# Fitting a minibinder to a hydrolase's loop and strand

The surface we are covering has two parts: an aromatic patch where a loop runs into a helix, and a β-strand with backbone available for pairing. It belongs to 1,4-dihydroxy-2-naphthoyl-CoA hydrolase from Bacteroidota. Every structure here is computed, and every verdict on binding is drawn from those models, with nothing measured.

The target reads: MKLYFQAEIPIKIRFSDTDAMGVVWHGNYLRFFEDAREAFGIKYGLTYLDVYKRGFFTPIVKSSVEHKAPINYGEEVTAIAKFHPTPSAKILFDFEILNKSTGKLSATGHTTQVFLGVESREMELIKPSFYVEWEKKLGIKI

Our starting binder, 89 residues long, reads: GDEDLFREIVEAFRRAVEEARRRKDPGRVSVTFRARSLSPFFYQRAAILFLLDRAIPDPYYTEHESLGDNTYRLTVVASEFLDEFLAER

The two are predicted to dock like this:
Amino acid sequence: MKLYFQAEIPIKIRFSDTDAMGVVWHGNYLRFFEDAREAFGIKYGLTYLDVYKRGFFTPIVKSSVEHKAPINYGEEVTAIAKFHPTPSAKILFDFEILNKSTGKLSATGHTTQVFLGVESREMELIKPSFYVEWEKKLGIKI
Amino acid sequence: GDEDLFREIVEAFRRAVEEARRRKDPGRVSVTFRARSLSPFFYQRAAILFLLDRAIPDPYYTEHESLGDNTYRLTVVASEFLDEFLAER
């Protein structure tokens, strides 16, 4: 059985999300990624609050967006977050922004998060034990 | 605060874009900056303010990277330089 760890969420495009020409401003793609990543966290039990209660923040240390096609106001959009297991103390996501009104892939992206101790203010070099347990509960083998 | 830093980043990026266009550079434009207060959730604001200011109105590729020590790099490839960018790869 092939295991996929992903979540998707419909994105409501607001008029304030667009530029003067009615095209979704490119900066909003990072917010769309965040929405999909939050949906993933809710689905699999790895929200910011879940992690914070364990004593950690998960700041993004790298993000990228490849812009493929525009999104216009009124178009129907879905954001997809795809989780990628890794041996390192990092949380890796790939993203897709699908324009369902046109059938086109509007953007792809990536984020890399690390674990930062809330009290220590230090980046963790090895996976926190709670995260290893979370991976095991999901059947993730690395 | 961070709002003043974001304004400085936008101005630095705007100047870098204008310089790249004048040189007909393949369009990889980067700005490096240091945030005074680290909030992992706020470093993206620099990128958002930059894009809201529309210094590069049609980017092909955008990237944010933490370099450590509260230092960040923002990188953009503009679509008007796409052909030259792809030729370098």

At the outset, the binder's second helix rests on the target's Trp25, and a binder loop meets His26. The binder's second strand pairs with the target's strand from Val61 to His67. Each mutant is built on the best design so far, and its replacements carry forward only if it takes the lead.

## The strand and the aromatic patch

We begin with p.Leu52Trp, p.Arg54Asp and p.Glu63Gln, a mutant predicted to be a comparable hit to the starting design. The binder's Leu52 originally lies against the target's Trp25, and its Glu63 forms a salt bridge with the target's Lys62. Glutamine lacks that charge, but the mutant cannot be placed reliably, so its contacts are unknown.

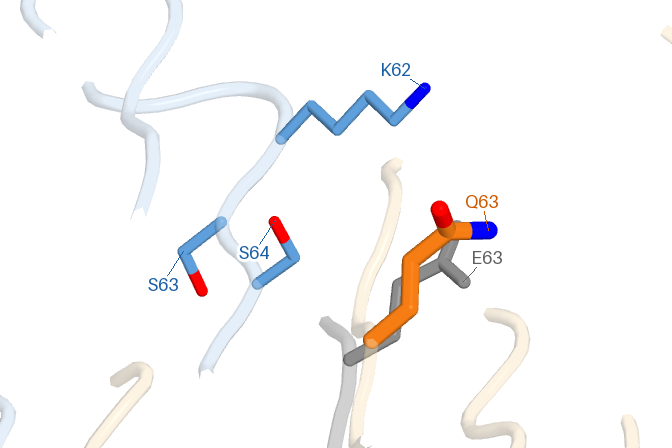
The p.Glu63Gln replacement by the target's Lys62, Ser63 and Ser64, with the old side chain gray, the new one orange and target residues blue. These views use one predicted model apiece and draw its polar contacts as dashes; a bond that most other predictions lack is treated as absent in the text.

With p.Asp58Glu, p.Pro59Val and p.Glu65Ile, we'd expect weaker binding than the starting design's. The binder's Pro59 had rested on the target's His26. Losing its rigid ring may loosen the loop, though we again have no trustworthy pose to check.

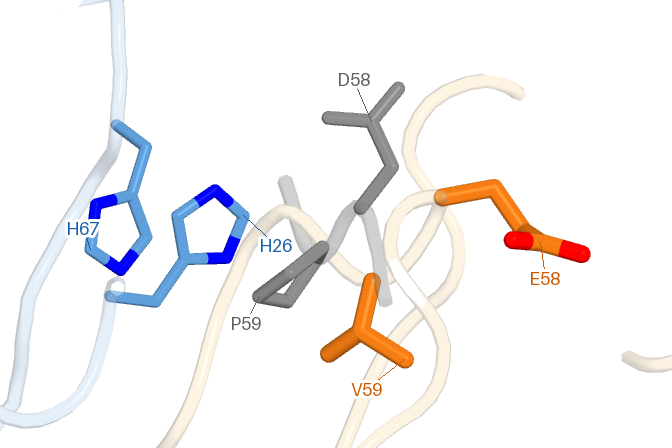
The p.Pro59Val and p.Asp58Glu replacements near the target's His26 and His67.

Set p.Phe41Asp, p.Ala47Leu and p.Ile48Asn against the starting design, and predicted binding is superior. We carry all three forward. The binder shifts: its Asn48 only grazes the target's Trp25, where isoleucine had packed, and its Leu47 brushes Gly27. Meanwhile, the binder's Tyr43 gains the target's Leu30, and its Tyr60 gains packing and a hydrogen bond with His26. The benefit may come from this repositioning as a whole.

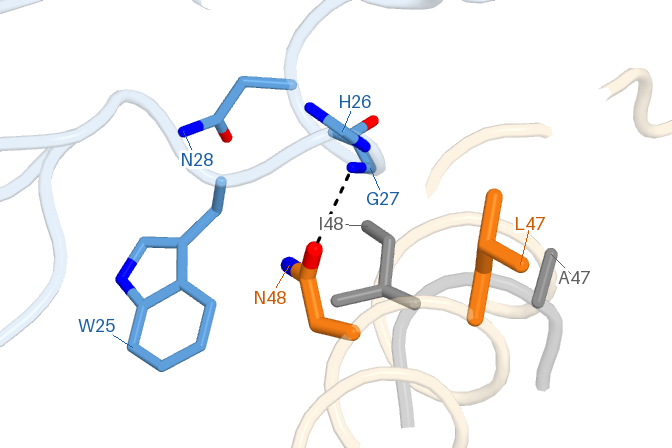
The p.Ile48Asn and p.Ala47Leu replacements by the target's Trp25 through Asn28, with the old binder laid onto the new pose.

Next, p.Pro40Leu, p.Tyr60Leu and p.Ser66Asn give a stronger predicted hit than the best design so far, and we keep them. The binder's Leu40 reaches the target's Leu30 and Glu34, where proline made no steady contact, and that added nonpolar packing plausibly helps. The binder's Leu60 gives up the target's His26 but holds His67, while its Asn66 pairs with Val61 as serine did.

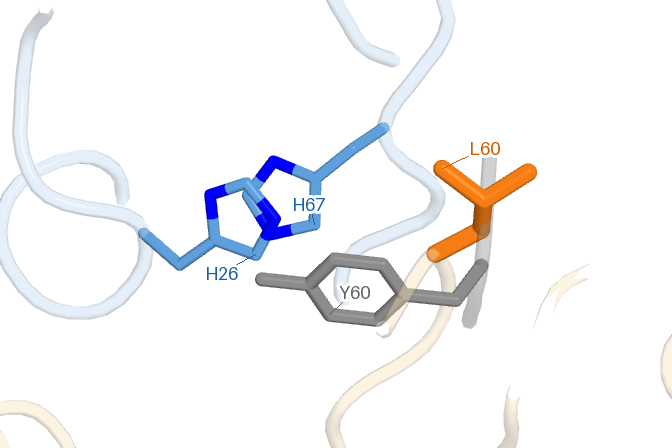
The p.Tyr60Leu replacement beside the target's His26 and His67.

For p.Asn48Met, p.Pro59Leu and p.Leu60Arg, we'd expect weaker binding than the best design so far. By now the binder's Asn48 packs on the target's Trp25 and hydrogen-bonds to Asn28 and the Gly27 backbone. Methionine has no amide to offer and loses all of this. The binder's Arg60 also stops packing on the target's His67, and its Leu59 makes only glancing contact.

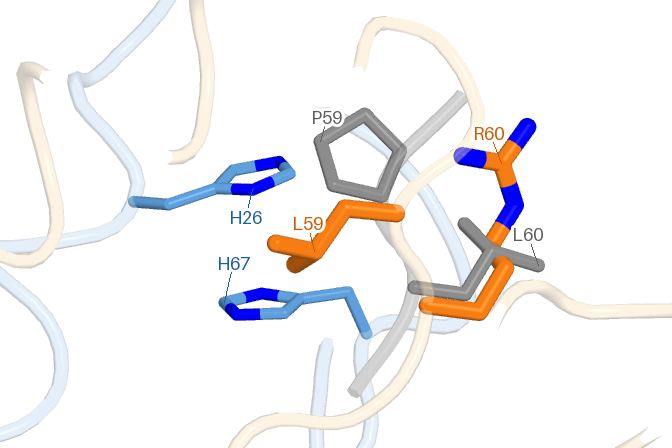
The p.Leu60Arg and p.Pro59Leu replacements near the target's His26 and His67.

## The helix face and its neighboring strand

When p.Leu40His, p.Leu60Ile and p.His64Gln meet the best design so far, modelled binding is inferior. The binder's His40, more polar than leucine, only skims the target's Leu30 and Ile60. The binder's Ile60 and Gln64 keep their hydrogen bonds to the target's His67 and Ser63, respectively, but stop packing against them. Hydrogen bonds alone seem insufficient here.

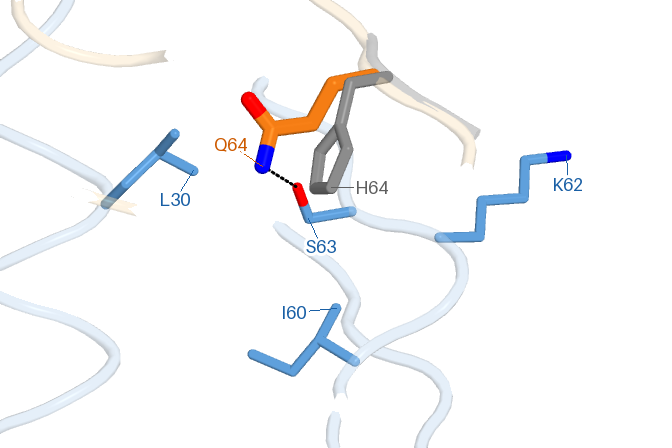
The p.His64Gln replacement among the target's Leu30, Ile60, Lys62 and Ser63.

The mutant with p.Gln44Trp, p.Leu51Gln and p.Asn66Ala is predicted to be a weaker hit than the best design so far. The binder's Trp44 adds the target's Arg31 to its contacts, and its Gln51 gains hydrogen bonds to Asp19 and nearby backbone. Yet the binder's Leu40 loses the target's Leu30, and its Glu63 stops packing on Lys62. Perhaps the bulky indole disturbs the fit.

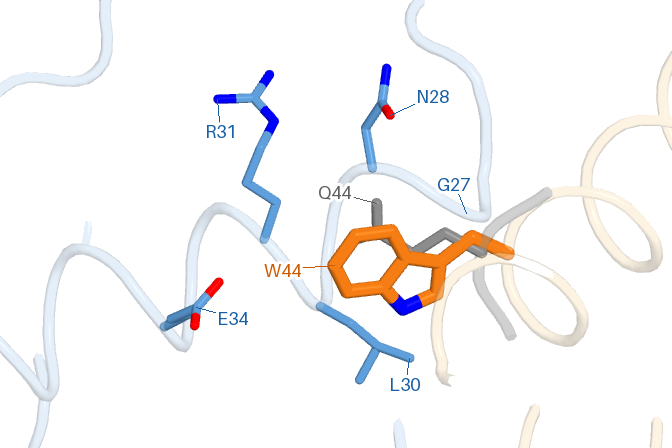
The p.Gln44Trp replacement facing the target's Gly27, Leu30 and Arg31.

With p.Leu40Met, p.Gln44Lys and p.Arg89Asn, we'd expect binding to fall below the best design so far. The binder's Met40 trades the target's Leu30 and Glu34 for Ile60, while its Lys44 packs as glutamine did. Removing the binder's Arg89 takes a positive charge away from the target's Lys62, but any relief appears to be outweighed.

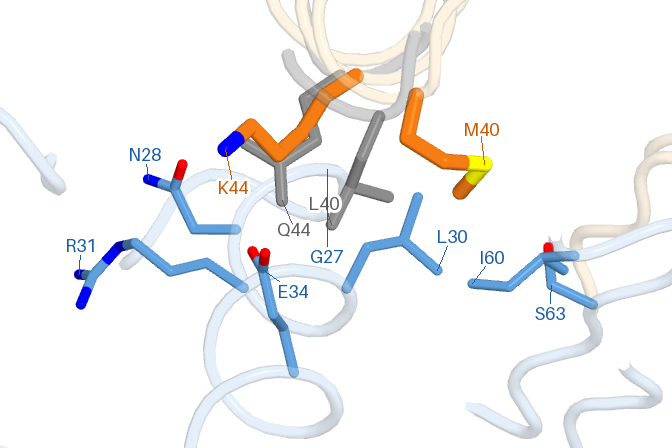
The p.Gln44Lys and p.Leu40Met replacements near the target's Gly27, Leu30, Glu34 and Ile60.

Compare p.Asn48Ser, p.Leu60Phe and p.Asn66Ser with the best design so far, and computed binding is inferior. The binder's Phe60 adds packing on the target's His26, and its Ser66 preserves the strand pairing. The shorter Ser48 still bonds to the target's Gly27 but misses Asn28, a plausible cost.

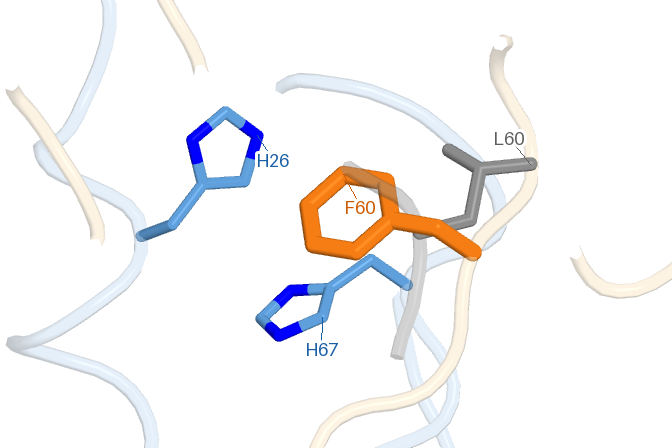
The p.Leu60Phe replacement by the target's His26 and His67.

Together, p.His64Asp, p.Glu65Thr and p.Asn66Leu make a far weaker predicted hit than the best design so far. These binder positions had lain along the target's Val61, Lys62 and Ser63, and now no reliable pose emerges. Aspartate is a poor strand former and may upset the pairing, but we cannot separate the three replacements.

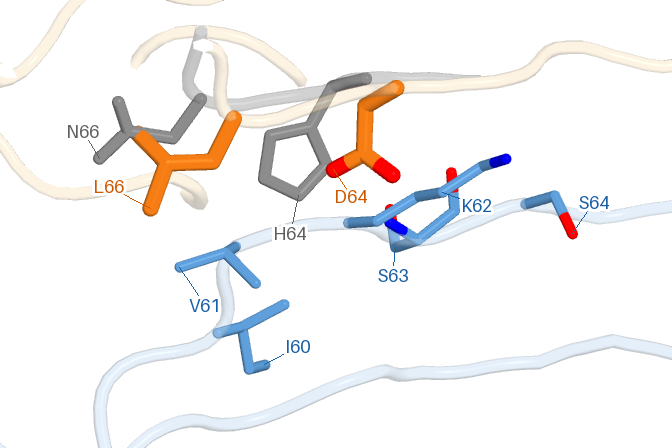
The p.His64Asp and p.Asn66Leu replacements along the target's Ile60 through Ser64, with the mutant laid onto the earlier pose.

For p.Leu40Phe, p.Leu51Lys and p.Leu86Ala, we'd expect weaker binding than the best design so far. The binder's Phe40 keeps the target's Leu30 but swaps Glu34 for Ile60 and Ser63. The binder's Lys51 leaves the target's His26 for Trp25 and a salt bridge with Asp19. Farther off, the binder's Leu82 loses the target's Glu66. The new charge pair may not repay the lost packing.

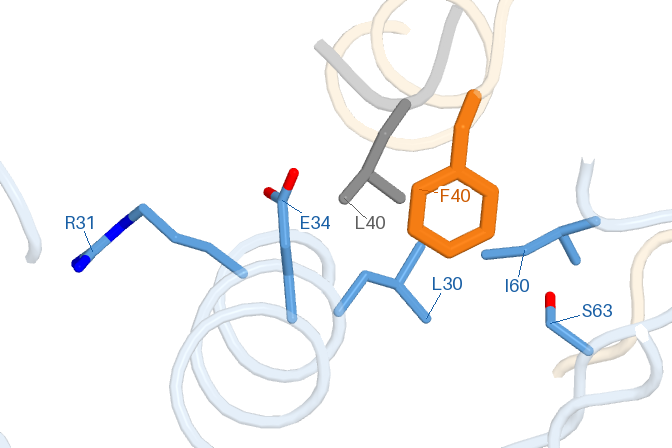
The p.Leu40Phe replacement near the target's Leu30, Glu34, Ile60 and Ser63.

Set p.Tyr43Leu, p.Gln44Val and p.Asp69Asn against the best design so far, and predicted binding is superior, so this mutant takes over. The binder's Leu43 holds the target's Leu30 as tyrosine did. Its Val44 keeps the target's Gly27 and exchanges Leu30 for Arg31, while position 69 stays out of contact. The binder's Asp41 now forms a salt bridge with the target's Arg31, suggesting that smaller side chains let the helices settle together.

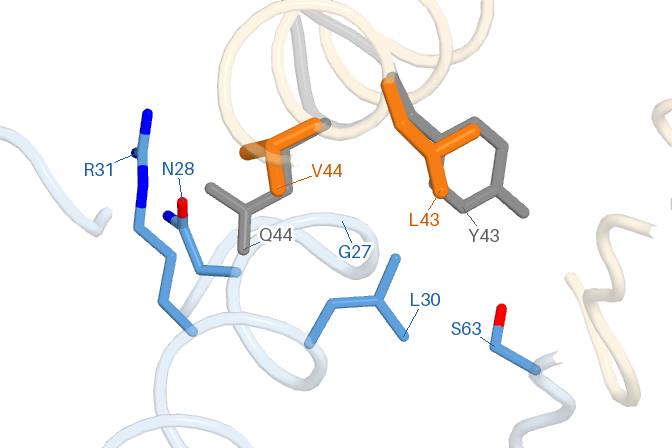
The p.Gln44Val and p.Tyr43Leu replacements facing the target's Gly27, Leu30 and Arg31.

## Along the strand and around the rim

The mutant with p.Tyr61His, p.Glu65Phe and p.Asn66Leu is predicted to be a far weaker hit than the best design so far. The binder's His61 gains a hydrogen bond to the target's Glu66 but loses tyrosine's packing on Ser64. The binder's Phe65 leans on the target's Lys62, and its Leu66 still pairs with Val61. These modest changes hardly explain so large a drop.

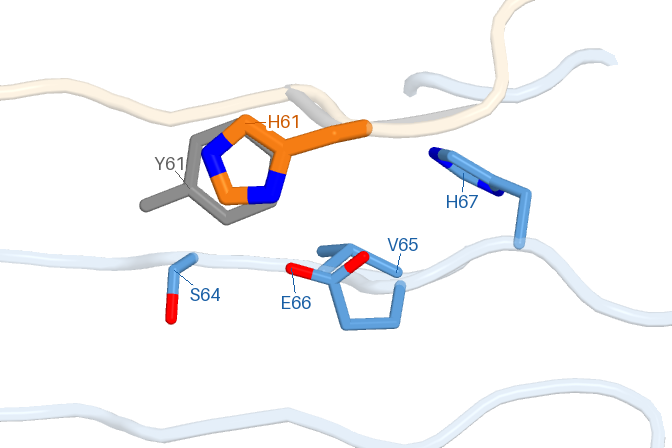
The p.Tyr61His replacement beside the target's Ser64 through His67.

With p.Glu63Gly alone, we'd expect much weaker binding than the best design so far. The binder's glutamate had lain across the target's Lys62 and Ser64, and the mutant has no dependable pose. Glycine removes that side chain and frees the backbone, which probably destabilizes the middle of the pairing strand.

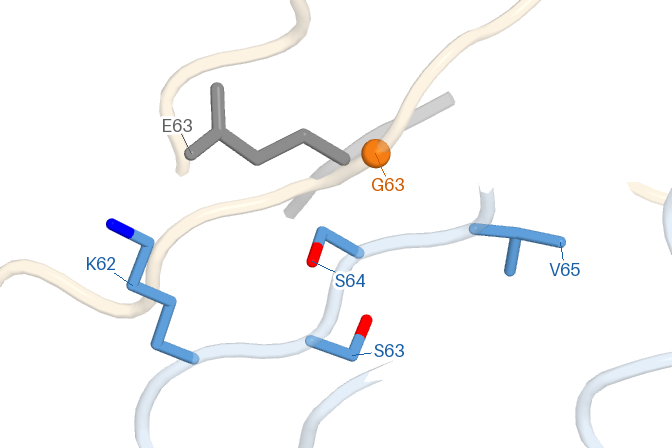
The p.Glu63Gly replacement opposite the target's Lys62 through Val65, with the mutant laid onto the earlier pose.

Against the best design so far, p.Leu52Glu shows superior modelled binding, and we keep it. Leucine and glutamate both pack on the target's Trp25, so the contacts leave the gain unexplained. Possibly glutamate's methylenes cover the ring while its charge faces water.

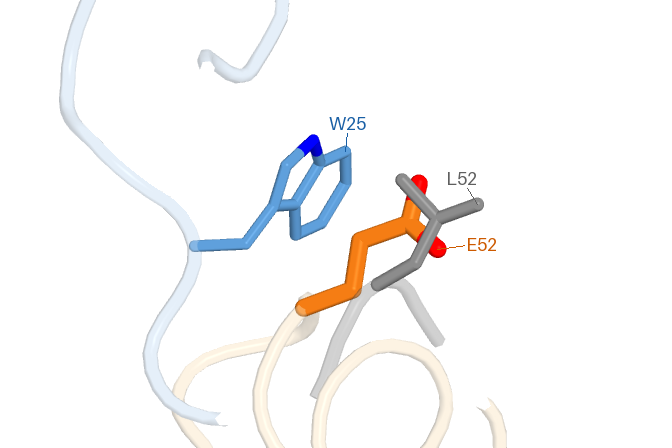
The p.Leu52Glu replacement against the target's Trp25.

Combining p.His64Met, p.Leu82Tyr and p.Arg89Glu gives a weaker predicted hit than the best design so far. The binder's Met64 keeps its backbone pairing with the target's Ser63 but loses histidine's side-chain hydrogen bond and packs on Ile60 instead. The binder's Tyr82 leaves the target's Glu66, and its Glu89 finds no steady partner. The binder's Asp58 also loses a hydrogen bond to the target's His26, and its Leu60 stops packing on His26 and His67, so the cost may be spread widely.

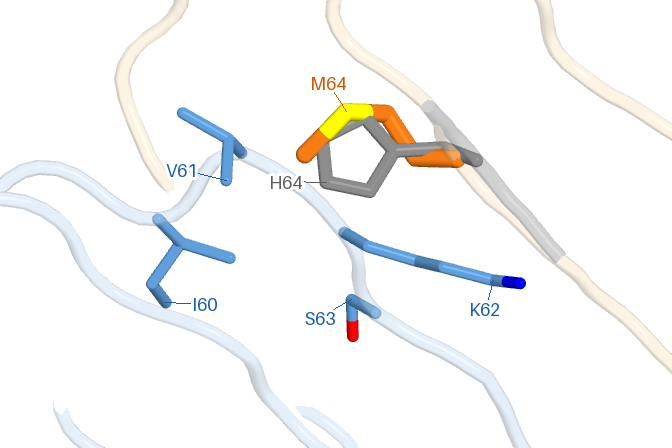
The p.His64Met replacement near the target's Ile60 through Ser63.

For p.Arg7Ala, we'd expect binding on par with the best design so far, which stays in place. Neither side chain, on the binder's first helix, makes steady contact with the target.

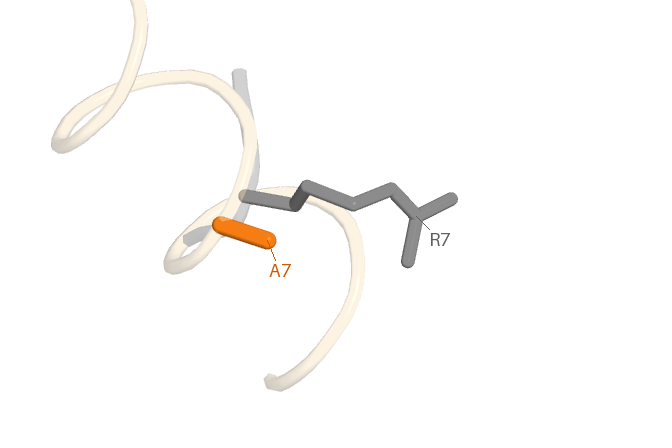
The p.Arg7Ala replacement, with no target residue close enough to draw.

When p.Asn48Asp, p.Leu51Val and p.Tyr61Arg face the best design so far, computed binding is far inferior, and the pose is uncertain. Aspartate cannot donate hydrogen bonds as the binder's Asn48 can. Valine may fall short of the target's His26, and arginine removes the ring that covered its Ser64 and Glu66. Any of these could contribute.

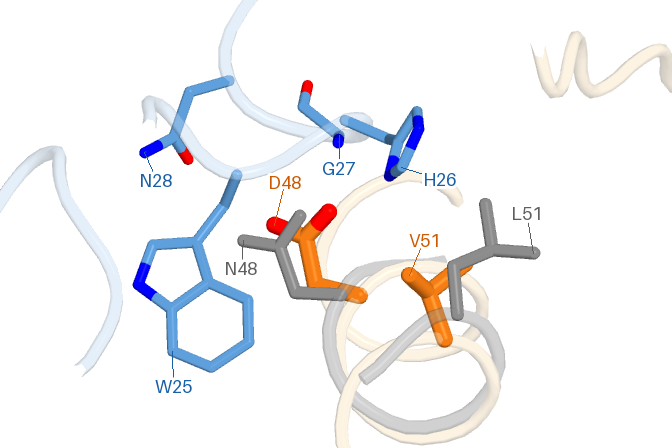
The p.Asn48Asp and p.Leu51Val replacements by the target's Trp25 through Asn28, with the mutant laid onto the earlier pose.

## What this surface asks for

The overall best is the mutant that added p.Leu52Glu. It has a confidently modelled interface and is predicted to bind far better than the starting design.

Its sequence is: GDEDLFREIVEAFRRAVEEARRRKDPGRVSVTFRARSLSLDFLVRALNLFLEDRAIPDPLYTEHENLGNNTYRLTVVASEFLDEFLAER

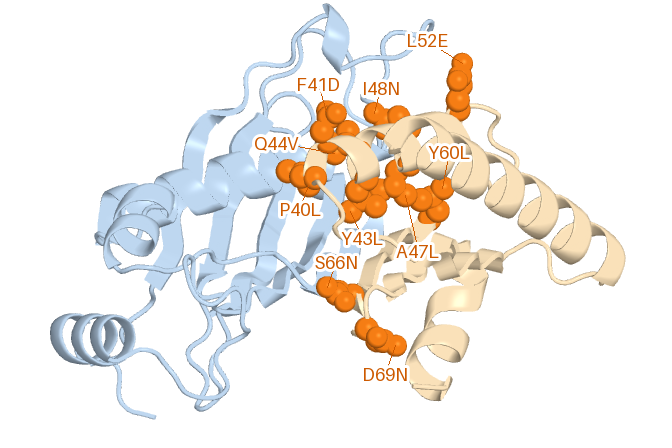
The whole final complex, with the target pale blue, the binder pale orange and side chains that differ from the start as orange spheres.

The predictions favor a binder that combines strand pairing with a close-fitting helix, though most replacements come in groups and individual credit is tentative.

On the binder's helix, they favor compact nonpolar side chains: Leu40 and Leu43 on the target's Leu30, Val44 and Leu47 over Gly27, and Leu51 on His26. Polar groups need suitable partners. The binder's Asp41 meets the target's Arg31, its Asn48 bonds to Gly27 and Asn28, and its Glu52 outperforms leucine beside Trp25.

On the binder's strand, positions 60, 62, 64 and 66 pair with the target's His67, Val65, Ser63 and Val61. The favored side chains are Leu60 and Tyr61 for packing, glutamate at 63, and His64 to both pack and hydrogen-bond.

The clearest thing to avoid is glycine at binder position 63. The models also counsel caution with leucine at 66, with replacing Leu40, Asn48 or His64, and with gaining new contacts at the expense of existing packing.